A binder at this site has to reach a few small hydrophobic side chains, on a helix and a neighbouring strand, that lie among many acidic ones. Covering the nonpolar surface is usually favorable, but carboxylates stripped of water need new partners. The target is a STAS domain-containing protein from a Leptospiraceae bacterium, and the binder is a nanobody. Nothing here is measured: structures and outcomes alike are computed predictions.

Target sequence: MAFDPELSEEDVIQVEQVDKGIVARILESEVTMFSLPEIRSVLMEIVQKKPTFLILDFARSDYMDSSSIALIFKIQNEILGYQGRFCVTALKPSLKKVLGAVVREDEMAFFETVEEAMQSVTG

Starting nanobody: QVQLQESGGGLVQAGGSLRLSCAASGNIFSILVMGWYRQAPGKERELVASIGSIGTTYYADSVKGRFTISRDNAKNTVYLQMNSLKPEDTAVYYCAAITLTSTAISFRSPRSYNYWGQGTQVTVSS

Structure prediction before any mutation:
């Protein structure tokens, strides 16, 4: 498993500014009430900066509870409010099914990779 | 590209109060979180308190109820009000910031803080 050598076990989110947007990679395998307050704080700070786009990557995550799903909706609504773009990437099949069932297909953008999402928000 | 300038340190008797300030300049738009660390002689640097721009705060257990972190967004300044000071609070206090250029974030990890002030001494006498 290839970790960025600058990561530590206690890190919960990786943030990268790319062009006029932000890529945020969730590092926790389970996004639950234990890890969610720190992740929520970082993401809400990011949204207050009103990036042109936010790509939220879940490649390392296996599980989300209902609080985590609610946060994704809150972020979507905040970003839509200032006409930004919000993309979710790399959801494992069970999570993709859960999130896809509660949002209309045209209301939230899902991609398999950050690269595909980047092409969409920059193309 | 962020500069942090602490002020307000000094000598104070036990039971007294002191207010630290940390003014941020430079690329302040990139700042996500500001906080205070302290380091006593022979000890490792420890997080005292942190605050995000939307007001979310964290306090170390040893200072809860005695210290208050606050921010003035118009001045890009964070304050640490330290009440009921004890000799154990004697340390160099450092202001620190987490910015968008940080690649990995935990508020409790000093590795997440990209920028640090030079420190200000707080000495609490008996």
């Amino acid at each position: 498993m290839a970790f960025d050598p600058e990561l530590s076990e206690e890190d919960v989110i990786q943030v990268e500014q790319v062009d006029k947007g932000i890529v945020a990679r969730i590092l926790e395998s389970e996004v639950t009430m234990f890890s969610l307050p720190e992740i929520r704080s970082v993401l809400m700070e990011i949204v207050q900066k009103k990036p042109t786009f936010l790509i939220l990557d879940f490649a390392r995550s296996d599980y989300m509870d209902s609080s985590s799903i609610a946060l994704i909706f809150k972020i979507q609504n905040e970003i839509l409010g200032y006409q930004g773009r919000f993309c979710v990437t790399a959801l494992k099949p069970s999570l993709k099914k859960v999130l896809g069932a509660v949002v209309r297909e045209d209301e939230m953008a899902f991609f398999e990779t950050v690269e595909e999402a980047m092409q969409s928000v920059t193309g | 590209q962020v500069q942090l300038q602490e002020s307000g340190g000094g000598l104070v008797q036990a039971g007294g109060s002191l207010r630290l300030s940390c003014a941020a300049s430079g690329n302040i738009f990139s700042i996500l979180v500001m906080g205070w660390y302290r380091q006593a002689p022979g000890k490792e640097r420890e997080l005292v308190a942190s605050i995000g721009s939307i007001g979310t705060t964290y306090y170390a257990d040893s200072v809860k109820g005695r210290f208050t972190i606050s921010r003035d967004n118009a001045k890009n300044t964070v304050y640490l009000q330290m009440n009921s000071l004890k000799p154990e609070d004697t340390a160099v206090y450092y202001c620190a910031a987490i910015t968008l250029t940080s690649t990995a974030i935990s508020f409790r990890s000093p590795r997440s803080y990209n920028y640090w002030g030079q420190g200000t001494q707080v000495t609490v006498s008996s």

Numbering runs sequentially along each chain, not by an antibody scheme. At the start, CDR1 meets the target helix at E45 and K49, and CDR2 at E45 and Q48. In CDR3, I105 pairs its backbone with target V12 and I13 and packs against target I13, V15 and V42, while F107 lies on target E38, S41 and V42. Each variant is built on the current lead, initially this design, and compared with it.

I31D, in CDR1, ranks worse. The isoleucine's backbone hydrogen-bonds to target K49, and with aspartate the complex has no reliable pose. Aspartate could make the same backbone bond, so the contacts do not explain the loss. The substitution is dropped.

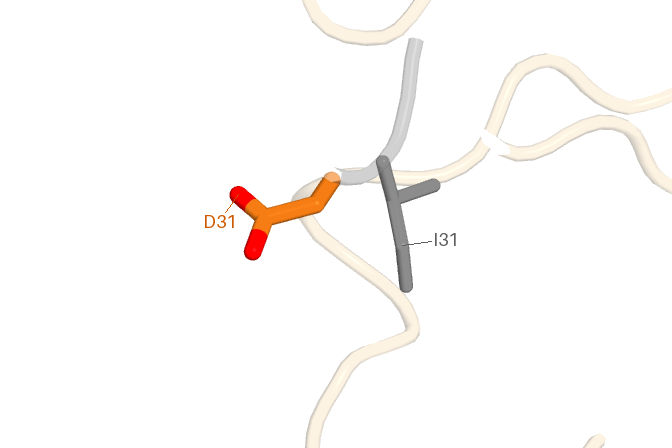
I31D, with no target residue near enough to draw; close-ups show the old side chain in gray, the new one in orange and target residues in blue. In every panel, a dashed line is a polar contact in that particular model; the discussion ignores those that don't recur across predictions.

L32Q, also in CDR1, underperforms in silico. Leucine packs against target E45, whereas the glutamine variant cannot be placed with confidence. A polar amide may be a poor replacement for a branched hydrocarbon against the helix, and leucine stays.

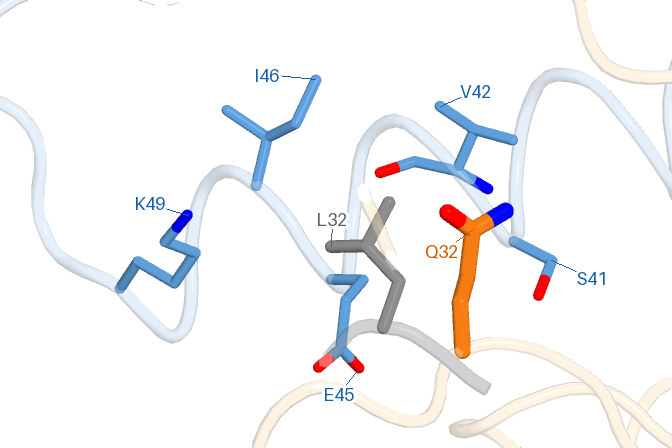
L32Q with target S41, V42, E45, I46 and K49.

With T56Y in CDR2, predicted affinity rises. Threonine only grazes target S41, while tyrosine packs on both S41 and P37. Aromatic rings sit well against proline, and the longer side chain probably covers surface that threonine cannot reach. Although binder L32 loses its packing on target E45, this variant becomes the current lead.

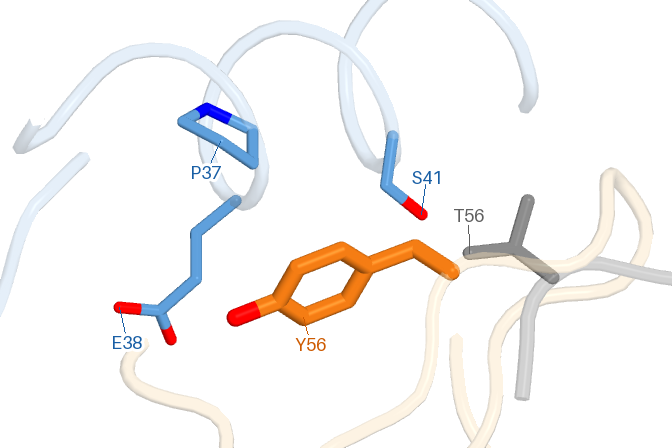
T56Y with target P37, E38 and S41.

Y58N leaves predicted binding essentially unchanged. Neither tyrosine nor asparagine at this CDR2 position makes a lasting contact with the target, which fits the indifference to a large change in size. The current lead keeps Y58.

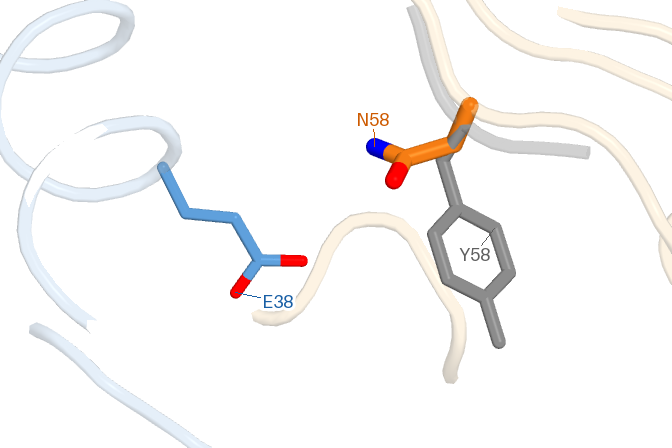
Y58N with target E38.

A104G, in CDR3, outperforms the current lead in silico. Alanine packs on target D11, while glycine only brushes target L7, D11 and I13, and binder S106 gains a hydrogen bond to target E38. Losing the methyl group may give the loop room or backbone freedom to settle beside the target strand. The current lead is now T56Y+A104G.

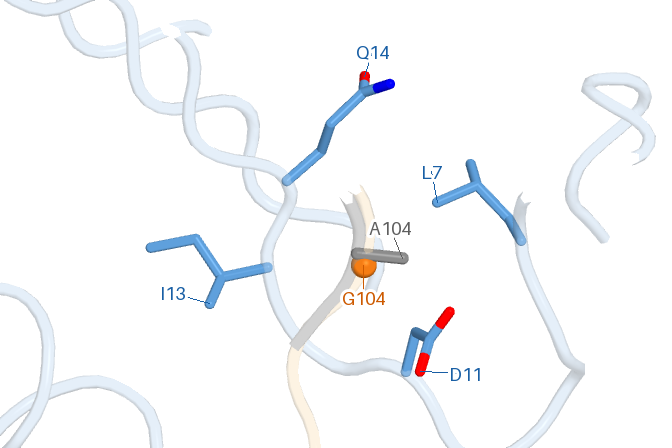
A104G with target L7, D11, I13 and Q14.

Predicted affinity falls sharply with S102L. This CDR3 serine makes only glancing contact with target V15. Leucine packs on target E16, and binder L100 gains packing on target I22, so added contact is no guarantee of benefit. The bulkier side chain may push the loop out of its preferred position.

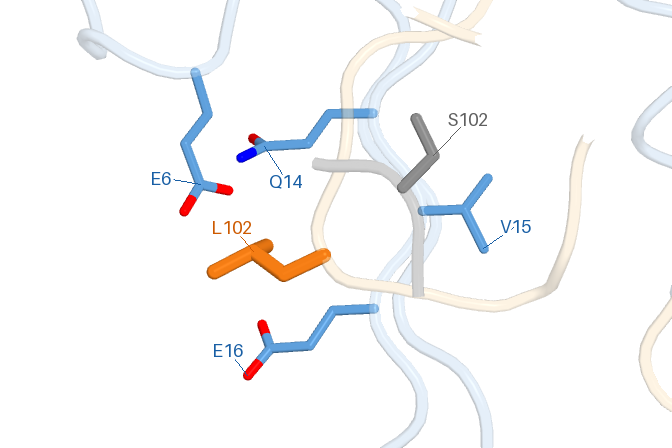
S102L with target E6, Q14, V15 and E16, the old binder laid onto the new pose.

G104N is expected to hurt. Where glycine lies near target L7, D11 and I13, asparagine lightly touches target Q14, V15 and E16. Binder I105 loses its backbone hydrogen bond with target V12, and F107 leaves target E38 for E45. Binder L32 and I54 gain packing on target I46 and E45 respectively, but this apparently does not make up for the displaced CDR3.

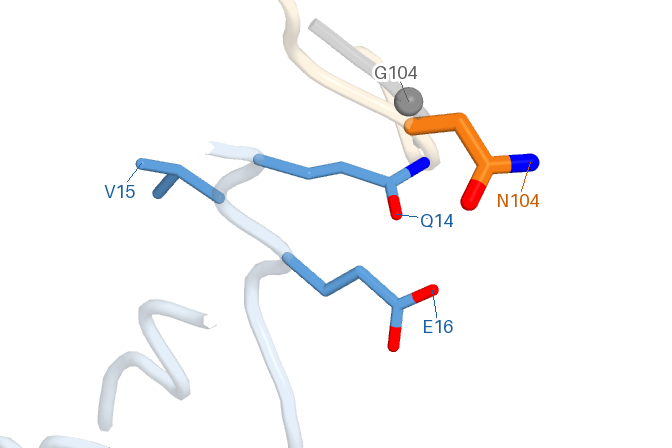
G104N with target Q14, V15 and E16, the old binder laid onto the new pose.

S102W ranks far worse. In place of serine's light touch on target V15, tryptophan yields no dependable pose. Taken with the leucine variant, this suggests that position 102 has little room for a large hydrophobic group, so serine is retained.

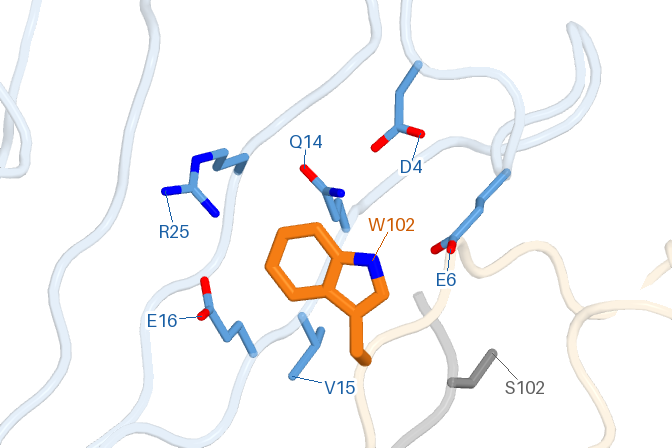
S102W, laid onto the earlier design's pose, with target D4, E6, Q14, V15, E16 and R25.

For S109D, in CDR3, predicted binding is reduced. Serine sits loosely by target S8 and E10. Aspartate forms a hydrogen bond to S8 but brings a negative charge close to target E10 and D11, and binder S106 loses its bond to target E38. Repulsion from the acidic loop probably outweighs the new hydrogen bond.

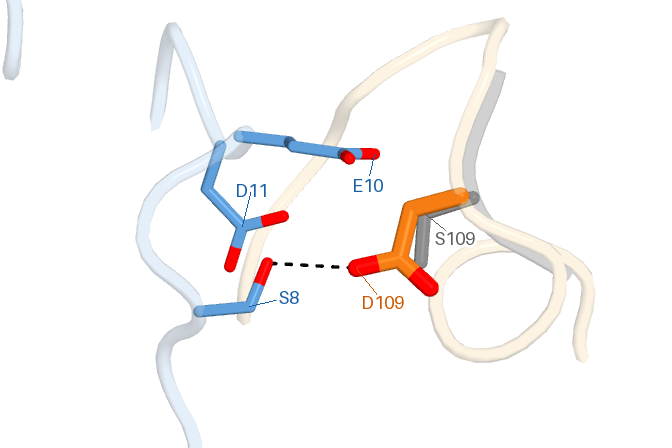
S109D with target S8, E10 and D11.

I105R underperforms by a wide margin in silico. Isoleucine fills the nonpolar patch formed by target I13, V15 and V42 while its backbone pairs with target V12 and I13. With arginine, no credible pose emerges. A positive charge might seem to suit so acidic a target, but here it would probably be buried against hydrocarbon.

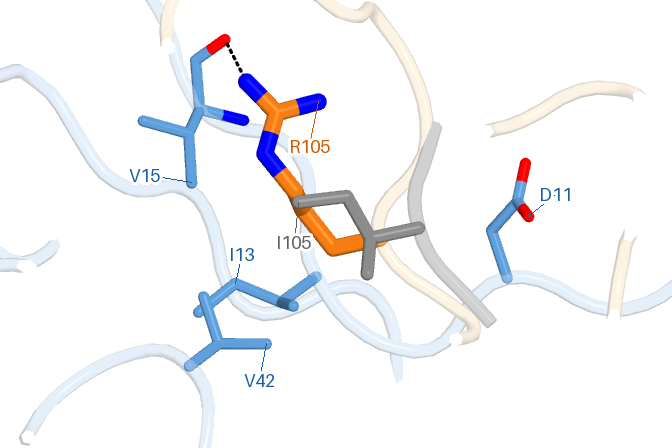
I105R with target D11, I13, V15 and V42.

L32I ranks worse. In the current lead, this leucine packs on target K49, while isoleucine packs on target V42 and E45 instead. The two are isomers, so hydrophobicity alone is not enough. Since glutamine also fares worse, the position seems to depend on leucine's shape as well.

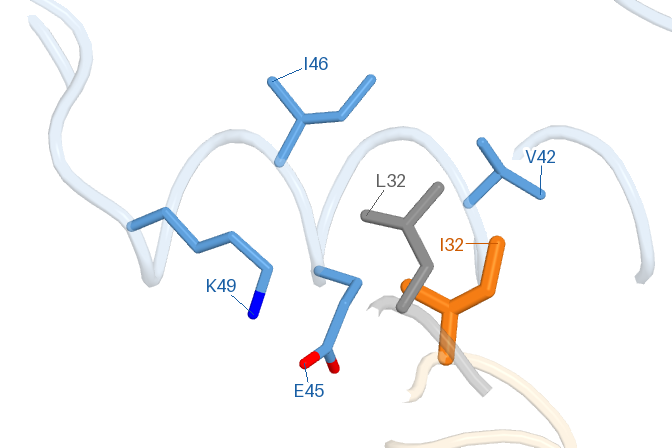
L32I with target V42, E45, I46 and K49.

G104H brings a large fall in predicted affinity. Histidine packs on target D4, away from glycine's neighbours L7, D11 and I13. Binder I54 gains packing on target E45, but binder I105 again loses its backbone bond with target V12. Alanine, asparagine and histidine all rank below glycine, which suggests that the loop fits best with no side chain here.

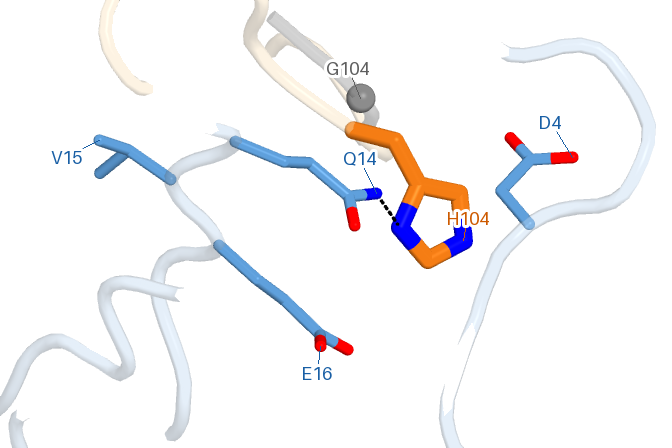
G104H with target D4, Q14, V15 and E16, the old binder laid onto the new pose.

G52R, in CDR2, is expected to hurt badly. Glycine just reaches target E45, and the arginine variant has no trustworthy pose. A salt bridge to E45 is conceivable, but there is probably no space for a long side chain where CDR2 approaches the helix.

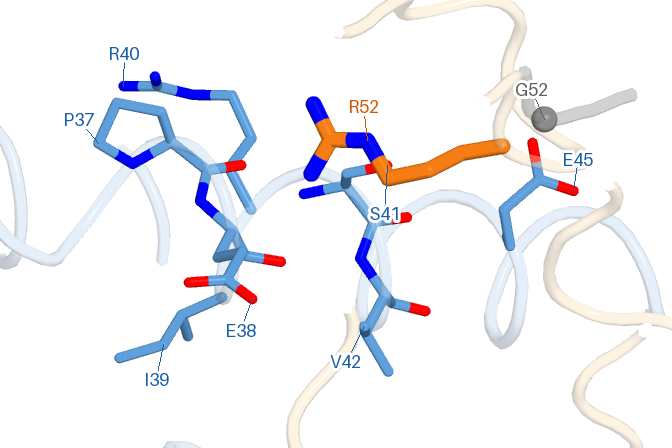
G52R, laid onto the earlier design's pose, with target helix residues including E38, S41, V42 and E45.

With L100G, in CDR3, predicted binding is greatly reduced. Leucine lightly touches target V15, Q17, I22 and K49, and glycine keeps only the touch on V15. Binder S102 and S109 gain hydrogen bonds to target Q14 and E10, while binder S106 loses its bond to target E38. Slight as its contacts look, leucine may fill a gap between strand and helix or brace the loop.

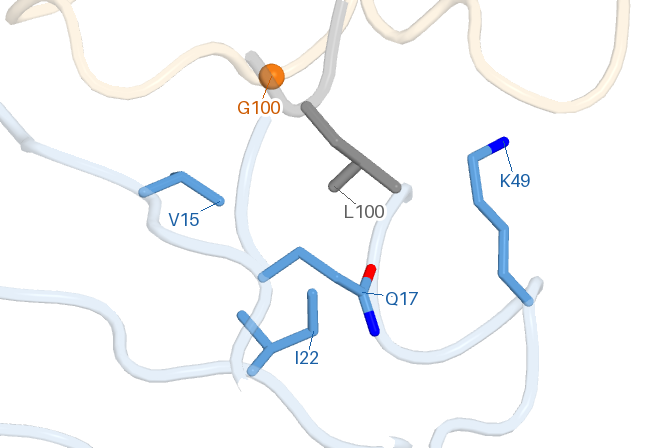
L100G with target V15, Q17, I22 and K49.

R108Y, further along CDR3, underperforms in silico. Arginine forms a salt bridge with target E38, which tyrosine merely packs against. Binder Y56, I105 and F107 lose packing on target S41, I13 and E38 respectively. Binder L32, L100 and S109 gain contacts with target I46, I22 and E10, but these do not seem to offset the lost charge and disturbed packing.

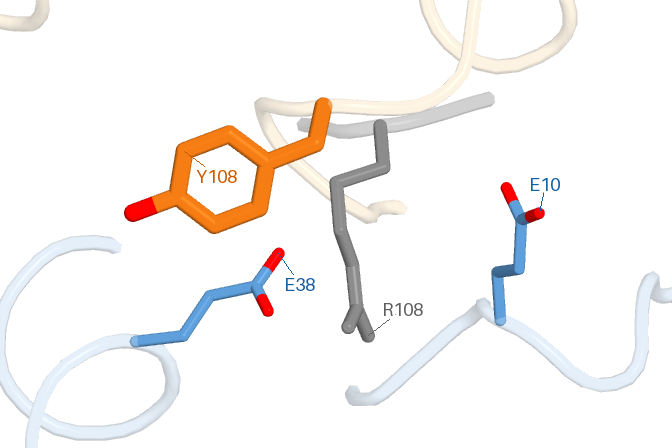
R108Y with target E10 and E38.

Predicted binding is improved by F107L. Leucine keeps phenylalanine's backbone hydrogen bond to target E38 and its packing on target E38 and V42, giving up only S41. Binder L100 now packs on target I22 and binder S109 hydrogen-bonds to target E10, although R108 loses its salt bridge with target E38. The smaller hydrophobic side chain may let CDR3 seat more comfortably. The current lead becomes T56Y+A104G+F107L.

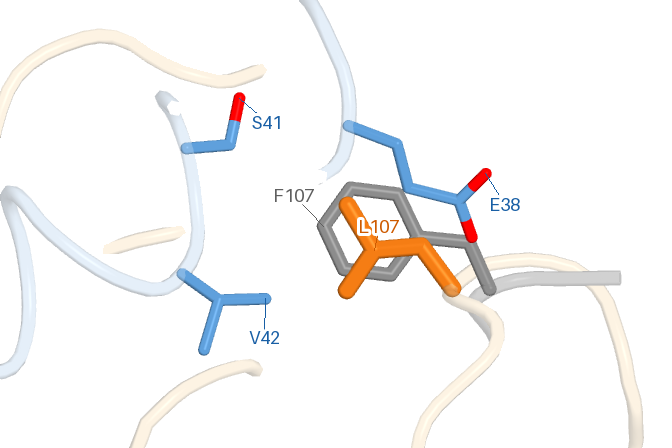
F107L with target E38, S41 and V42.

R108S ranks much worse. Arginine now only skims target E38, as does serine, so a lost salt bridge cannot be the reason. Its neighbours suffer instead: binder S106 loses its hydrogen bond to target E38, and L107 its packing on target V42. Given the tyrosine result too, arginine may support the loop's shape or supply useful positive charge near the acidic surface.

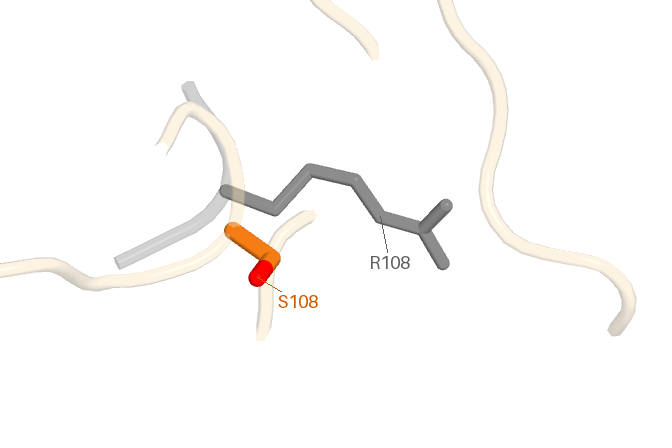
R108S, with no target residue near enough to draw.

Predicted affinity falls with S106D. Serine packs on target E10 and hydrogen-bonds to target E38. Aspartate keeps the packing but replaces that bond with a like charge close to E38. Binder L107 also loses target V42, and binder S109 its bond to target E10. As at position 109, charge repulsion is the likely cause, and serine stays.

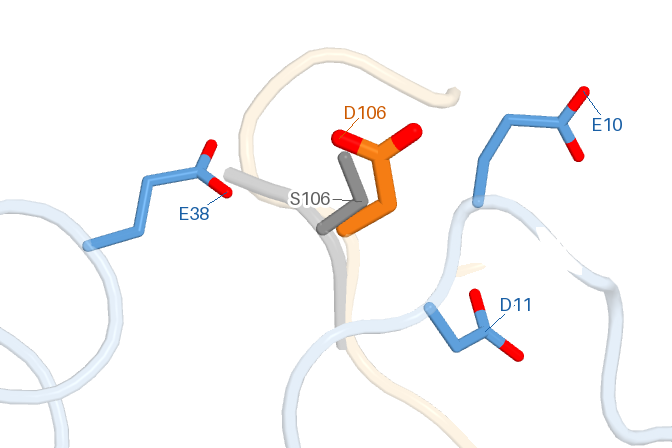
S106D with target E10, D11 and E38.

The best design overall is T56Y+A104G+F107L, which ranks far better than the starting nanobody and has a confidently predicted interface.

Final sequence: QVQLQESGGGLVQAGGSLRLSCAASGNIFSILVMGWYRQAPGKERELVASIGSIGYTYYADSVKGRFTISRDNAKNTVYLQMNSLKPEDTAVYYCAAITLTSTGISLRSPRSYNYWGQGTQVTVSS

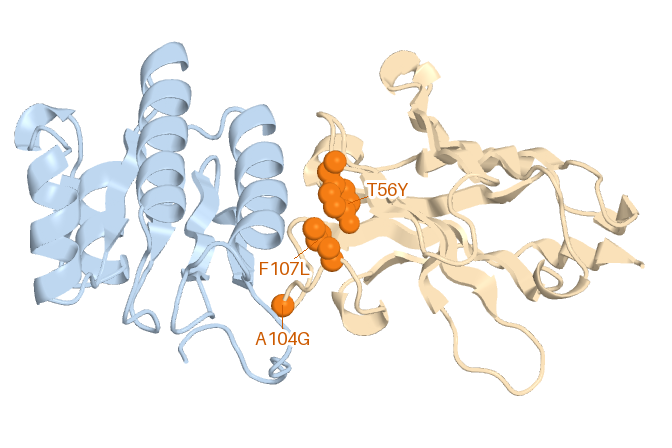
The final complex, with the target in pale blue, the binder in pale orange and side chains that differ from the start as orange spheres.

The predictions favor a binder that grips the target's strand and helix with compact hydrophobic side chains in CDR3. I105 covers target I13, V15 and V42 while pairing with the target backbone, L107 lies on target E38 and V42, and L100 meets target Q17 and I22. Along the helix, binder F29, I31 and L32 engage target K49, and binder S53 and I54 hydrogen-bond to target E45. Leucine is preferred at binder position 32, isoleucine over aspartate at 31, and tyrosine over threonine at 56, beside target S41.

Around these anchors, the predictions favor glycine at binder positions 52 and 104 and a small residue at 102. The target's acidic side chains are best met by neutral hydrogen-bond donors or well-placed positive charges: serines at 106 and 109, arginine at 108, and R111, which forms a salt bridge with target E10. The things to avoid are negative charge near target E10, D11 and E38, a charged group in the nonpolar patch, bulk at the positions that prefer small residues, and stripping back L100 or R108 because their contacts look slight.